Changing an antibody Fv against an Lcl C-terminal domain protein

The target was an Lcl C-terminal domain-containing protein from an unclassified Limnohabitans. Its site combined short helices, strand residues and two exposed loops. The binder was an antibody Fv, with heavy chain (HC) and light chain (LC) residues numbered sequentially along each chain, not by an antibody scheme. All structures and binding effects here were computed, not measured in a laboratory.

Target sequence: MLKSMFKILTVSALPLLLLAGCERYESLPQCSSFLDTGHPVTLQLDPNGSALDKAEGLRWYRCSAGQRFSNAQCVGDAIELPRQEALAYATEFAARAGQPWRLPTVGEMATLKQDHCTNPALDTRVFPSIQITNYWTSSTSLNGPSMGCTVYTFNGNSICKEVVTQKRPFLLVMDAKP

Starting Fv: VH: QVQLQESGPGLVAPSQSLSITCTVSGFLLEENQMNWVRQPPGKGLEWLGMIGVRGITAYNSALKSRLSISKDNSKSQVFLKMNSLHTDDTARYYCARLSGSKRLYWGQGTTVTVSS VL: DIVLTQSPASLSASVGETVTITCRASGNVKSLLAWYQQKQGKSPQLLVYYAKHLEDGVPSRFSGSGSGTQYSLKINSLQPDDFGSYYCQHSSDGITFGGGTKLEIK

Modelled complex:
């Protein structure tokens, strides 16, 4: 009888801590809802399906590799590949395009991360069909050659313990000197 | 927790060079753009320049010939150098991290006095 | 280069009053505008980003508004802790600050 009451009092302290005492981490909104027409797009969007980050000297393809940009949308399926094959795909894509497209580094992907929204933590007005999953980067992992680094687009955080044989989508980026 | 700490010489003679180090913690320099801003006593804020994630620099055009910004990612340090100092370069010097929403998070700053 | 012109340069007000500070840009800054508060001897603290969005932990008596070339920071029901200097900031391929507004207790 009294043991249940003591457990209830302990549990009651936990709800009070969650409801009254914690700086309740406000759930972050989805970026598609948060970044509405009242928020500026911080990259320069070009009609060819690229986006320029002038400050970082980077030009992004606005679709995941394997998709085609058409009428402000990404058409077709994103390609999902093991890391080595994703790197090879970007090399082949660059040769066909005649431009130096490549996989981004973790640091370059970090420039896309939004601070106050998630799901995904990227501006979907720039990347209209970005998947909410792990995206390959060209960054090497300190956890050995069988691991690579990805960015989890839900929150924009990097993970450098991804097994390189995992099939993941990826973005394409190139240096953009005017 | 995110911290930025500026360290500078305090007092420097005119015509000499200023070197300030910003040491950061709680984030990676290879993932964040860094900025330098100064504030002369009793005056407003003046942007000096930036160093990007990839090490690309940009400078205030009025000061560009005298400024150099560099960083060492492995030491979590950003460096400001300013040559040919004048007494009106006396200011509090800040480093600041630029967020993805294009707003600044500031260090505490360090005061540099340029005087004979 | 974009020039930001703040007005007024200095403002006296009493606790409980409402004040408005303006920032005019020499060209369209597309709401890429932030507001900072700086208290004597302290570093600037972010209040508002993207012209109208409050930074986490900033009291709701602060509000930003505007678009294009004209922006405002409004402070309702001034508290003693609100006195200090205020700066607007624009960022694009560089950073520009307004000249500042000193808010003093009357």
């Amino acid at each position: 009888m009294l043991k249940s009451m003591f457990k209830i009092l302990t549990v009651s302290a936990l709800p009070l801590l969650l409801l009254a005492g914690c700086e309740r981490y406000e759930s972050l909104p989805q970026c598609s809802s948060f970044l509405d027409t009242g928020h500026p797009v911080t990259l320069q969007l070009d009609p060819n399906g690229s986006a320029l980050d002038k400050a970082e000297g980077l030009r992004w393809y606005r679709c995941s590799a394997g998709q085609r940009f058409s009428n402000a949308q990404c058409v077709g399926d994103a390609i999902e590949l093991p890391r080595q094959e994703a790197l090879a795909y970007a090399t082949e894509f660059a040769a066909r395009a005649g431009q130096p497209w490549r996989l981004p580094t973790v640091g370059e992907m970090a420039t896309l991360k939004q601070d106050h929204c998630t799901n995904p933590a990227l501006d979907t007005r720039v990347f209209p069909s970005i998947q909410i999953t792990n995206y390959w980067t060209s960054s090497t992992s300190l956890n050995g050659p069988s691991m690579g680094c990805t960015v989890y687009t839900f929150n924009g955080n990097s993970i450098c313990k991804e097994v390189v044989t995992q099939k993941r989508p990826f973005l394409l980026v190139m240096d953009a000197k005017p | 927790q995110v911290q930025l700490q500026e360290s500078g010489p305090g007092l420097v003679a005119p015509s000499q060079s200023l070197s300030i180090t910003c040491t950061v913690s709680g984030f990676l320099l290879e993932e964040n753009q860094m900025n330098w801003v100064r504030q002369p006593p009793g005056k407003g804020l003046e942007w000096l320049g930036m160093i990007g994630v990839r090490g690309i620099t940009a400078y205030n055009s009025a000061l560009k010939s005298r400024l150099s910004i560099s960083k060492d990612n492995s030491k979590s340090q950003v460096f400001l150098k300013m040559n040919s100092l004048h007494t009106d370069d006396t200011a509090r010097y800040y480093c600041a991290r630029l967020s993805g929403s294009k707003r600044l998070y500031w260090g505490q700053g360090t005061t540099v006095t340029v005087s004979s | 280069d974009i020039v930001l012109t703040q007005s007024p340069a200095s403002l006296s007000a009493s606790v409980g009053e409402t004040v408005t500070i303006t920032c005019r840009a020499s060209g369209n800054v597309k709401s890429l505008l932030a507001w900072y508060q700086q208290k004597q001897g302290k570093s600037p603290q972010l209040l508002v980003y993207y012209a109208k969005h409050l930074e986490d932990g900033v009291p709701s008596r602060f509000s930003g508004s505007g678009s294009g070339t004209q922006y405002s920071l409004k402070i309702n029901s001034l508290q003693p802790d609100d006195f200090g200097s205020y700066y607007c900031q624009h960022s694009s391929d560089g950073i520009t600050f307004g000249g500042g507004t000193k808010l003093e207790i009357k």

Below, binder residues carry HC or LC, and unprefixed residues belong to the target. In the starting model, CDR-H2 lay against E56 and E108, CDR-H3 reached D115 and H116, and the LC covered H39, P40 and K54. Each variant was built on and compared with the template, meaning the best design up to that point.

The LC K30D variant showed unchanged predicted binding. This CDR-L1 position only grazed P40, whether lysine or aspartate. Reversing the charge probably mattered little because neither side chain had a charged partner on the target.

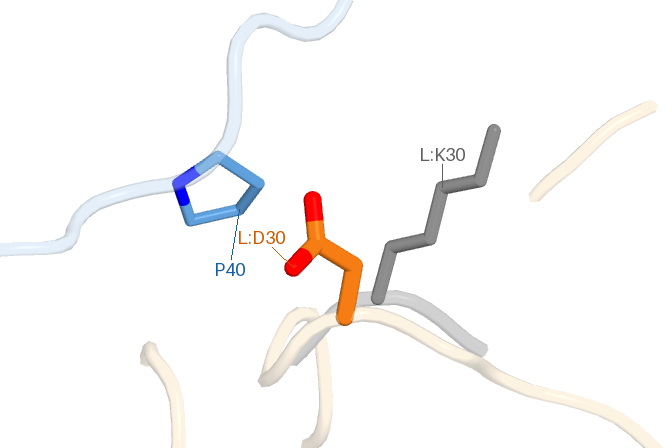
LC K30D near P40, with the old side chain in gray, the new one in orange and target residues in blue. Dashes in these pictures mark polar contacts in a single prediction; some don't hold up in repeat predictions, and the text doesn't count them.

The LC D93Q variant was predicted to bind about as well as the template. In CDR-L3, the aspartate had packed against K54 and formed a salt bridge with it, while glutamine kept only the packing. The bridge apparently added little, as is common for ion pairs exposed to water.

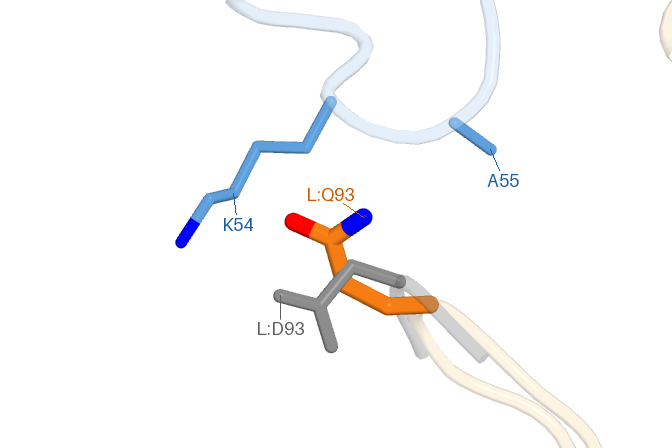
LC D93Q with target K54 and A55.

HC G52E underperformed the template by a wide margin in the prediction. The CDR-H2 glycine had just brushed E56, and the variant could not be placed on the target with confidence. That left no reliable new contacts to read, but glutamate may have crowded the loop or been repelled by E56.

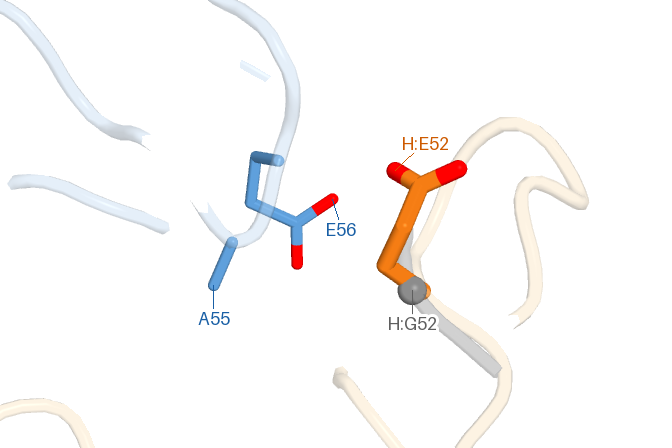
HC G52E near A55 and E56, with the variant overlaid on the earlier design's pose.

The LC S92D variant showed better predicted binding and became the template. The CDR-L3 serine had made marginal contact with A55, and the aspartate had no consistent partner, although LC Y49 gained packing against F34. The contacts did not really explain the gain. Attraction to nearby K54 was one possibility.

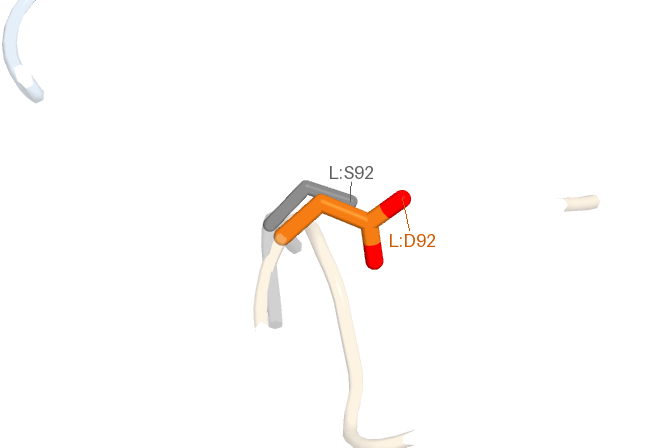
LC S92D, with no target residue close enough to be drawn.

The LC L32Y variant was expected to bind far less tightly than the template. Leucine in CDR-L1 had packed against P40. Tyrosine kept that contact, added T42 and hydrogen bonded to the V41 backbone, while LC H53 picked up T37. However, LC Y49 and LC Y50 both left F34, and HC R54 lost a backbone hydrogen bond to E56. The larger ring may have shifted how the Fv sat, costing more than its new contacts returned.

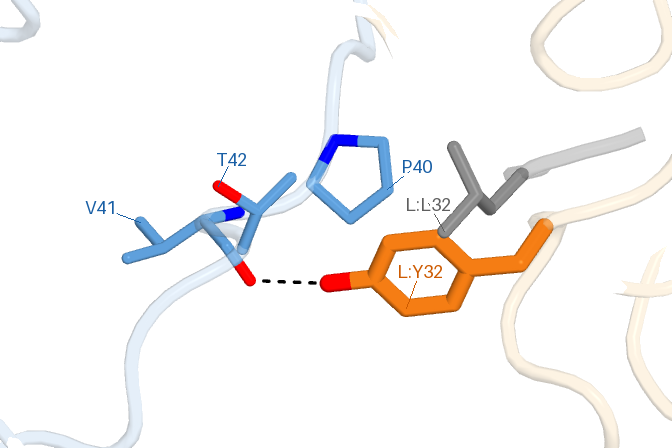
LC L32Y with target P40, V41 and T42.

HC K102N was computed to fall far short of the template. The CDR-H3 lysine had packed against T42, whereas asparagine held no lasting contact. HC S101 took over at T42 and LC H53 bonded to the T37 backbone, but the same F34 and E56 contacts disappeared. Lysine's long aliphatic stem probably supplied reach that asparagine lacked, though the lost charge could also have mattered.

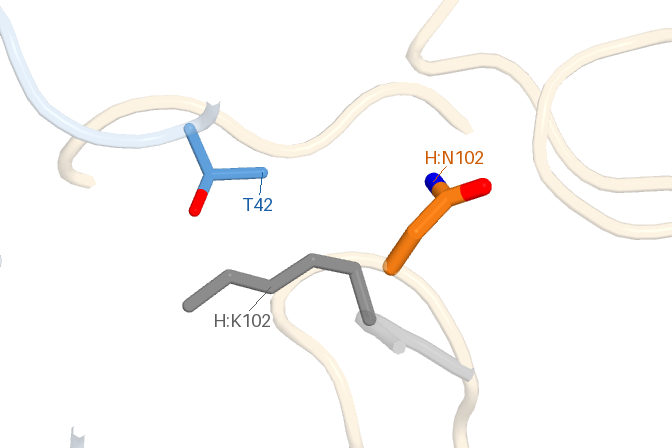
HC K102N with target T42.

The LC S31K variant showed no clear change in predicted binding. Serine in CDR-L1 had skimmed G38, and lysine skimmed both T37 and G38. The longer side chain seemed to fit at this edge without finding anything to grip.

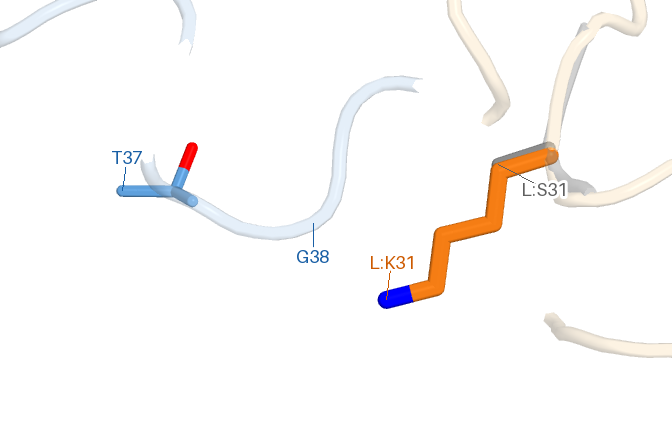
LC S31K near T37 and G38.

The HC R103L variant was predicted to bind less tightly than the template. This CDR-H3 arginine had formed a salt bridge with D115 and had both hydrogen bonded to and packed against H116. Leucine did none of this. HC K102 paired with D115 instead and HC Q33 bonded to E56, but the two LC tyrosines lost F34 and HC R54 lost its backbone bond to E56. The polar D115/H116 patch evidently suited a long, charged donor better than a hydrocarbon.

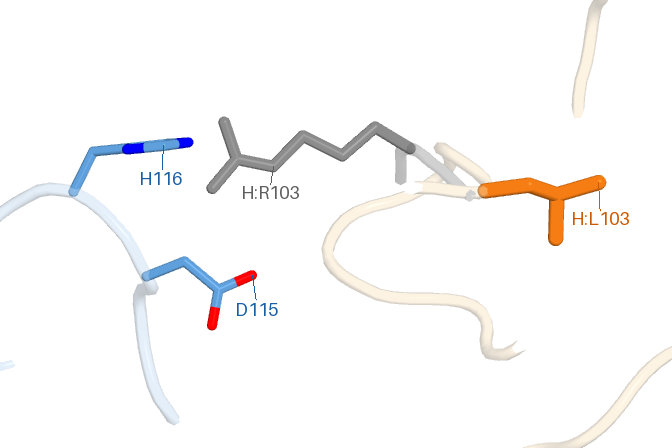
HC R103L with target D115 and H116.

LC H53W underperformed the template in the model. The CDR-L2 histidine had packed against F34 and H39 and hydrogen bonded to H39. Tryptophan packed against T37 and H39, giving up both F34 and the hydrogen bond. LC Y50 gained T42, but the tyrosine contacts with F34 and the HC R54 backbone bond to E56 went again. The indole was probably too bulky to sit where histidine had.

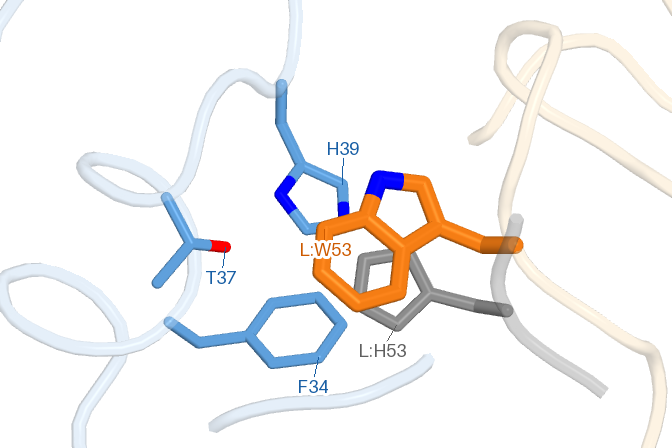
LC H53W with target F34, T37 and H39.

The LC H53E variant showed better predicted binding and was carried forward alongside LC S92D. Like histidine, glutamate packed against F34 and H39 and hydrogen bonded to H39. A carboxylate is a strong acceptor, so it may have made a better version of that bond without tryptophan's bulk. The gain came despite losing the LC D93 bridge to K54 and the HC R54 backbone bond to E56, which suggested that losing the latter had not by itself caused the earlier declines.

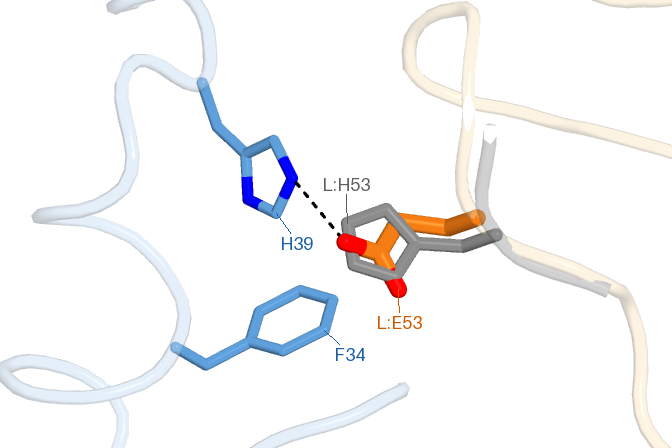
LC H53E with target F34 and H39.

The HC E31Q variant was expected to bind about as tightly as the template. Glutamate in CDR-H1 had rested against A110, and glutamine rested against both V106 and A110. This contact with the helix seemed to depend on shape more than charge.

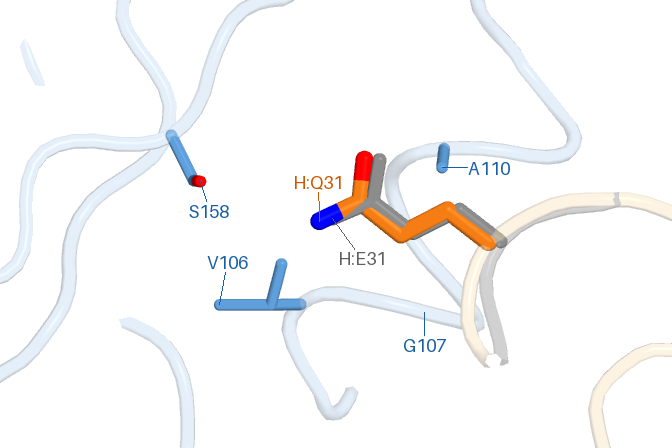
HC E31Q with target V106, G107, A110 and S158.

LC S31R performed like the template in the prediction. Serine now lay lightly against P40, while arginine grazed T37, G38 and P40, and LC K52 gained packing against H39. As with lysine here, a long positive side chain found no firm partner.

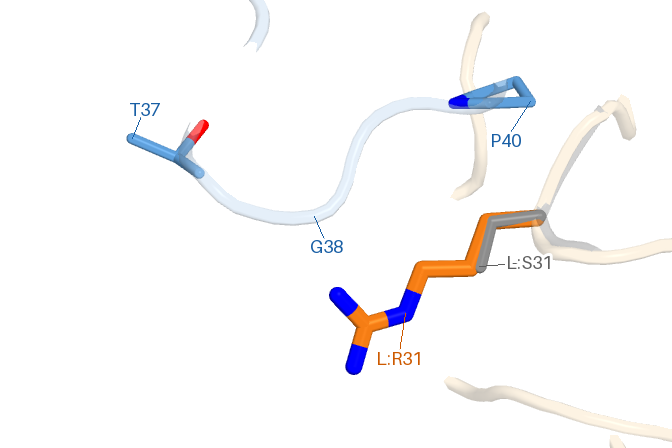
LC S31R near T37, G38 and P40.

The HC G100N variant showed improved predicted binding and became the template. The CDR-H3 glycine had been only loosely in touch with K113 and D115. Asparagine packed against T111 and hydrogen bonded to the backbone of A110, T111 and K113, where a helix ends and runs into a loop. Helix ends expose backbone groups that lack their usual partners, and a short amide is well suited to satisfying them, which likely explained the gain.

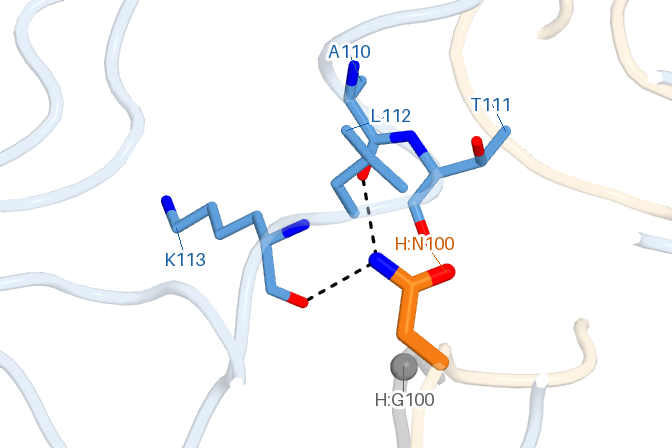
HC G100N with target A110, T111, L112 and K113.

HC E31Q, made on this new template, was again predicted to bind about equally well. This time both glutamate and glutamine packed against A110 alone, supporting the idea that the charge was dispensable.

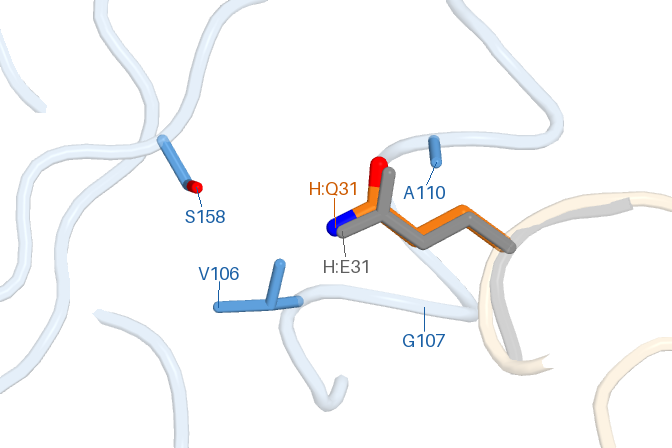
HC E31Q on the updated template, with target V106, G107, A110 and S158.

HC I56P was computed to perform like the template. The CDR-H2 isoleucine had brushed A55, E56 and G57. Proline packed against E56, but HC R54 lost its packing with L58 and its hydrogen bond to the G57 backbone. The gain and losses may have roughly cancelled.

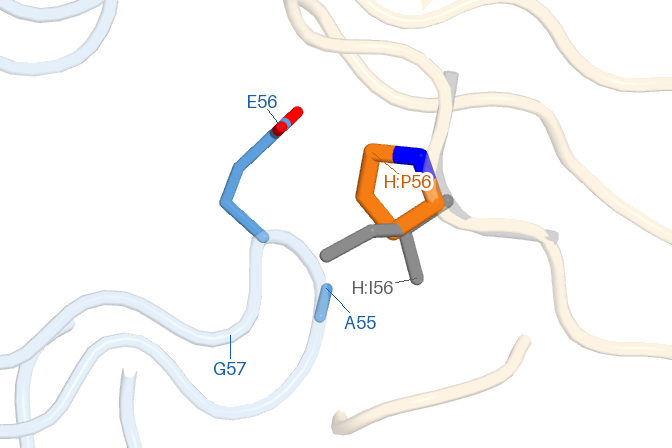
HC I56P with target A55, E56 and G57.

The best design overall carried LC S92D/H53E and HC G100N, and its predicted binding was far better than that of the starting Fv. Its interface was modelled with confidence. In that model LC D92 formed a salt bridge with K54, a contact not seen when the change was first made.

Final Fv: VH: QVQLQESGPGLVAPSQSLSITCTVSGFLLEENQMNWVRQPPGKGLEWLGMIGVRGITAYNSALKSRLSISKDNSKSQVFLKMNSLHTDDTARYYCARLSNSKRLYWGQGTTVTVSS VL: DIVLTQSPASLSASVGETVTITCRASGNVKSLLAWYQQKQGKSPQLLVYYAKELEDGVPSRFSGSGSGTQYSLKINSLQPDDFGSYYCQHSDDGITFGGGTKLEIK

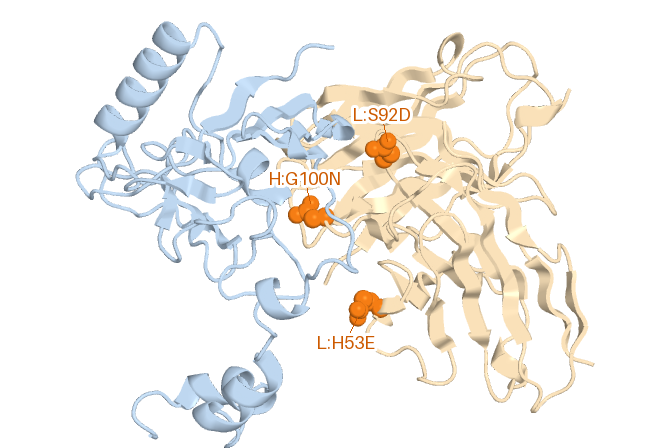
The final complex, with the target in pale blue, the binder in pale orange and the side chains that differ from the start as orange spheres.

For this target, the predictions favored a CDR-H3 with a short amide at HC 100 for the A110 to K113 backbone, a long lysine at HC 102 against T42, and arginine at HC 103 for D115 and H116. On the LC, they favored leucine over tyrosine at 32 against P40, a modestly sized acceptor at 53 beside F34 and H39, and an acid at 92 near K54. The final interface also relied on residues that were never varied: HC V53 against E56 and T111, HC R54 paired with E108 and D175, LC Y49 on H116, and LC Y50 on H39 and P40.

The changes to avoid, by these predictions, were glutamate in place of HC G52, larger aromatics at LC 32 or LC 53, and shorter, uncharged replacements for HC K102 or HC R103. LC 30, 31 and 93 and HC 31 and 56 tolerated the changes tried but offered no clear predicted gain.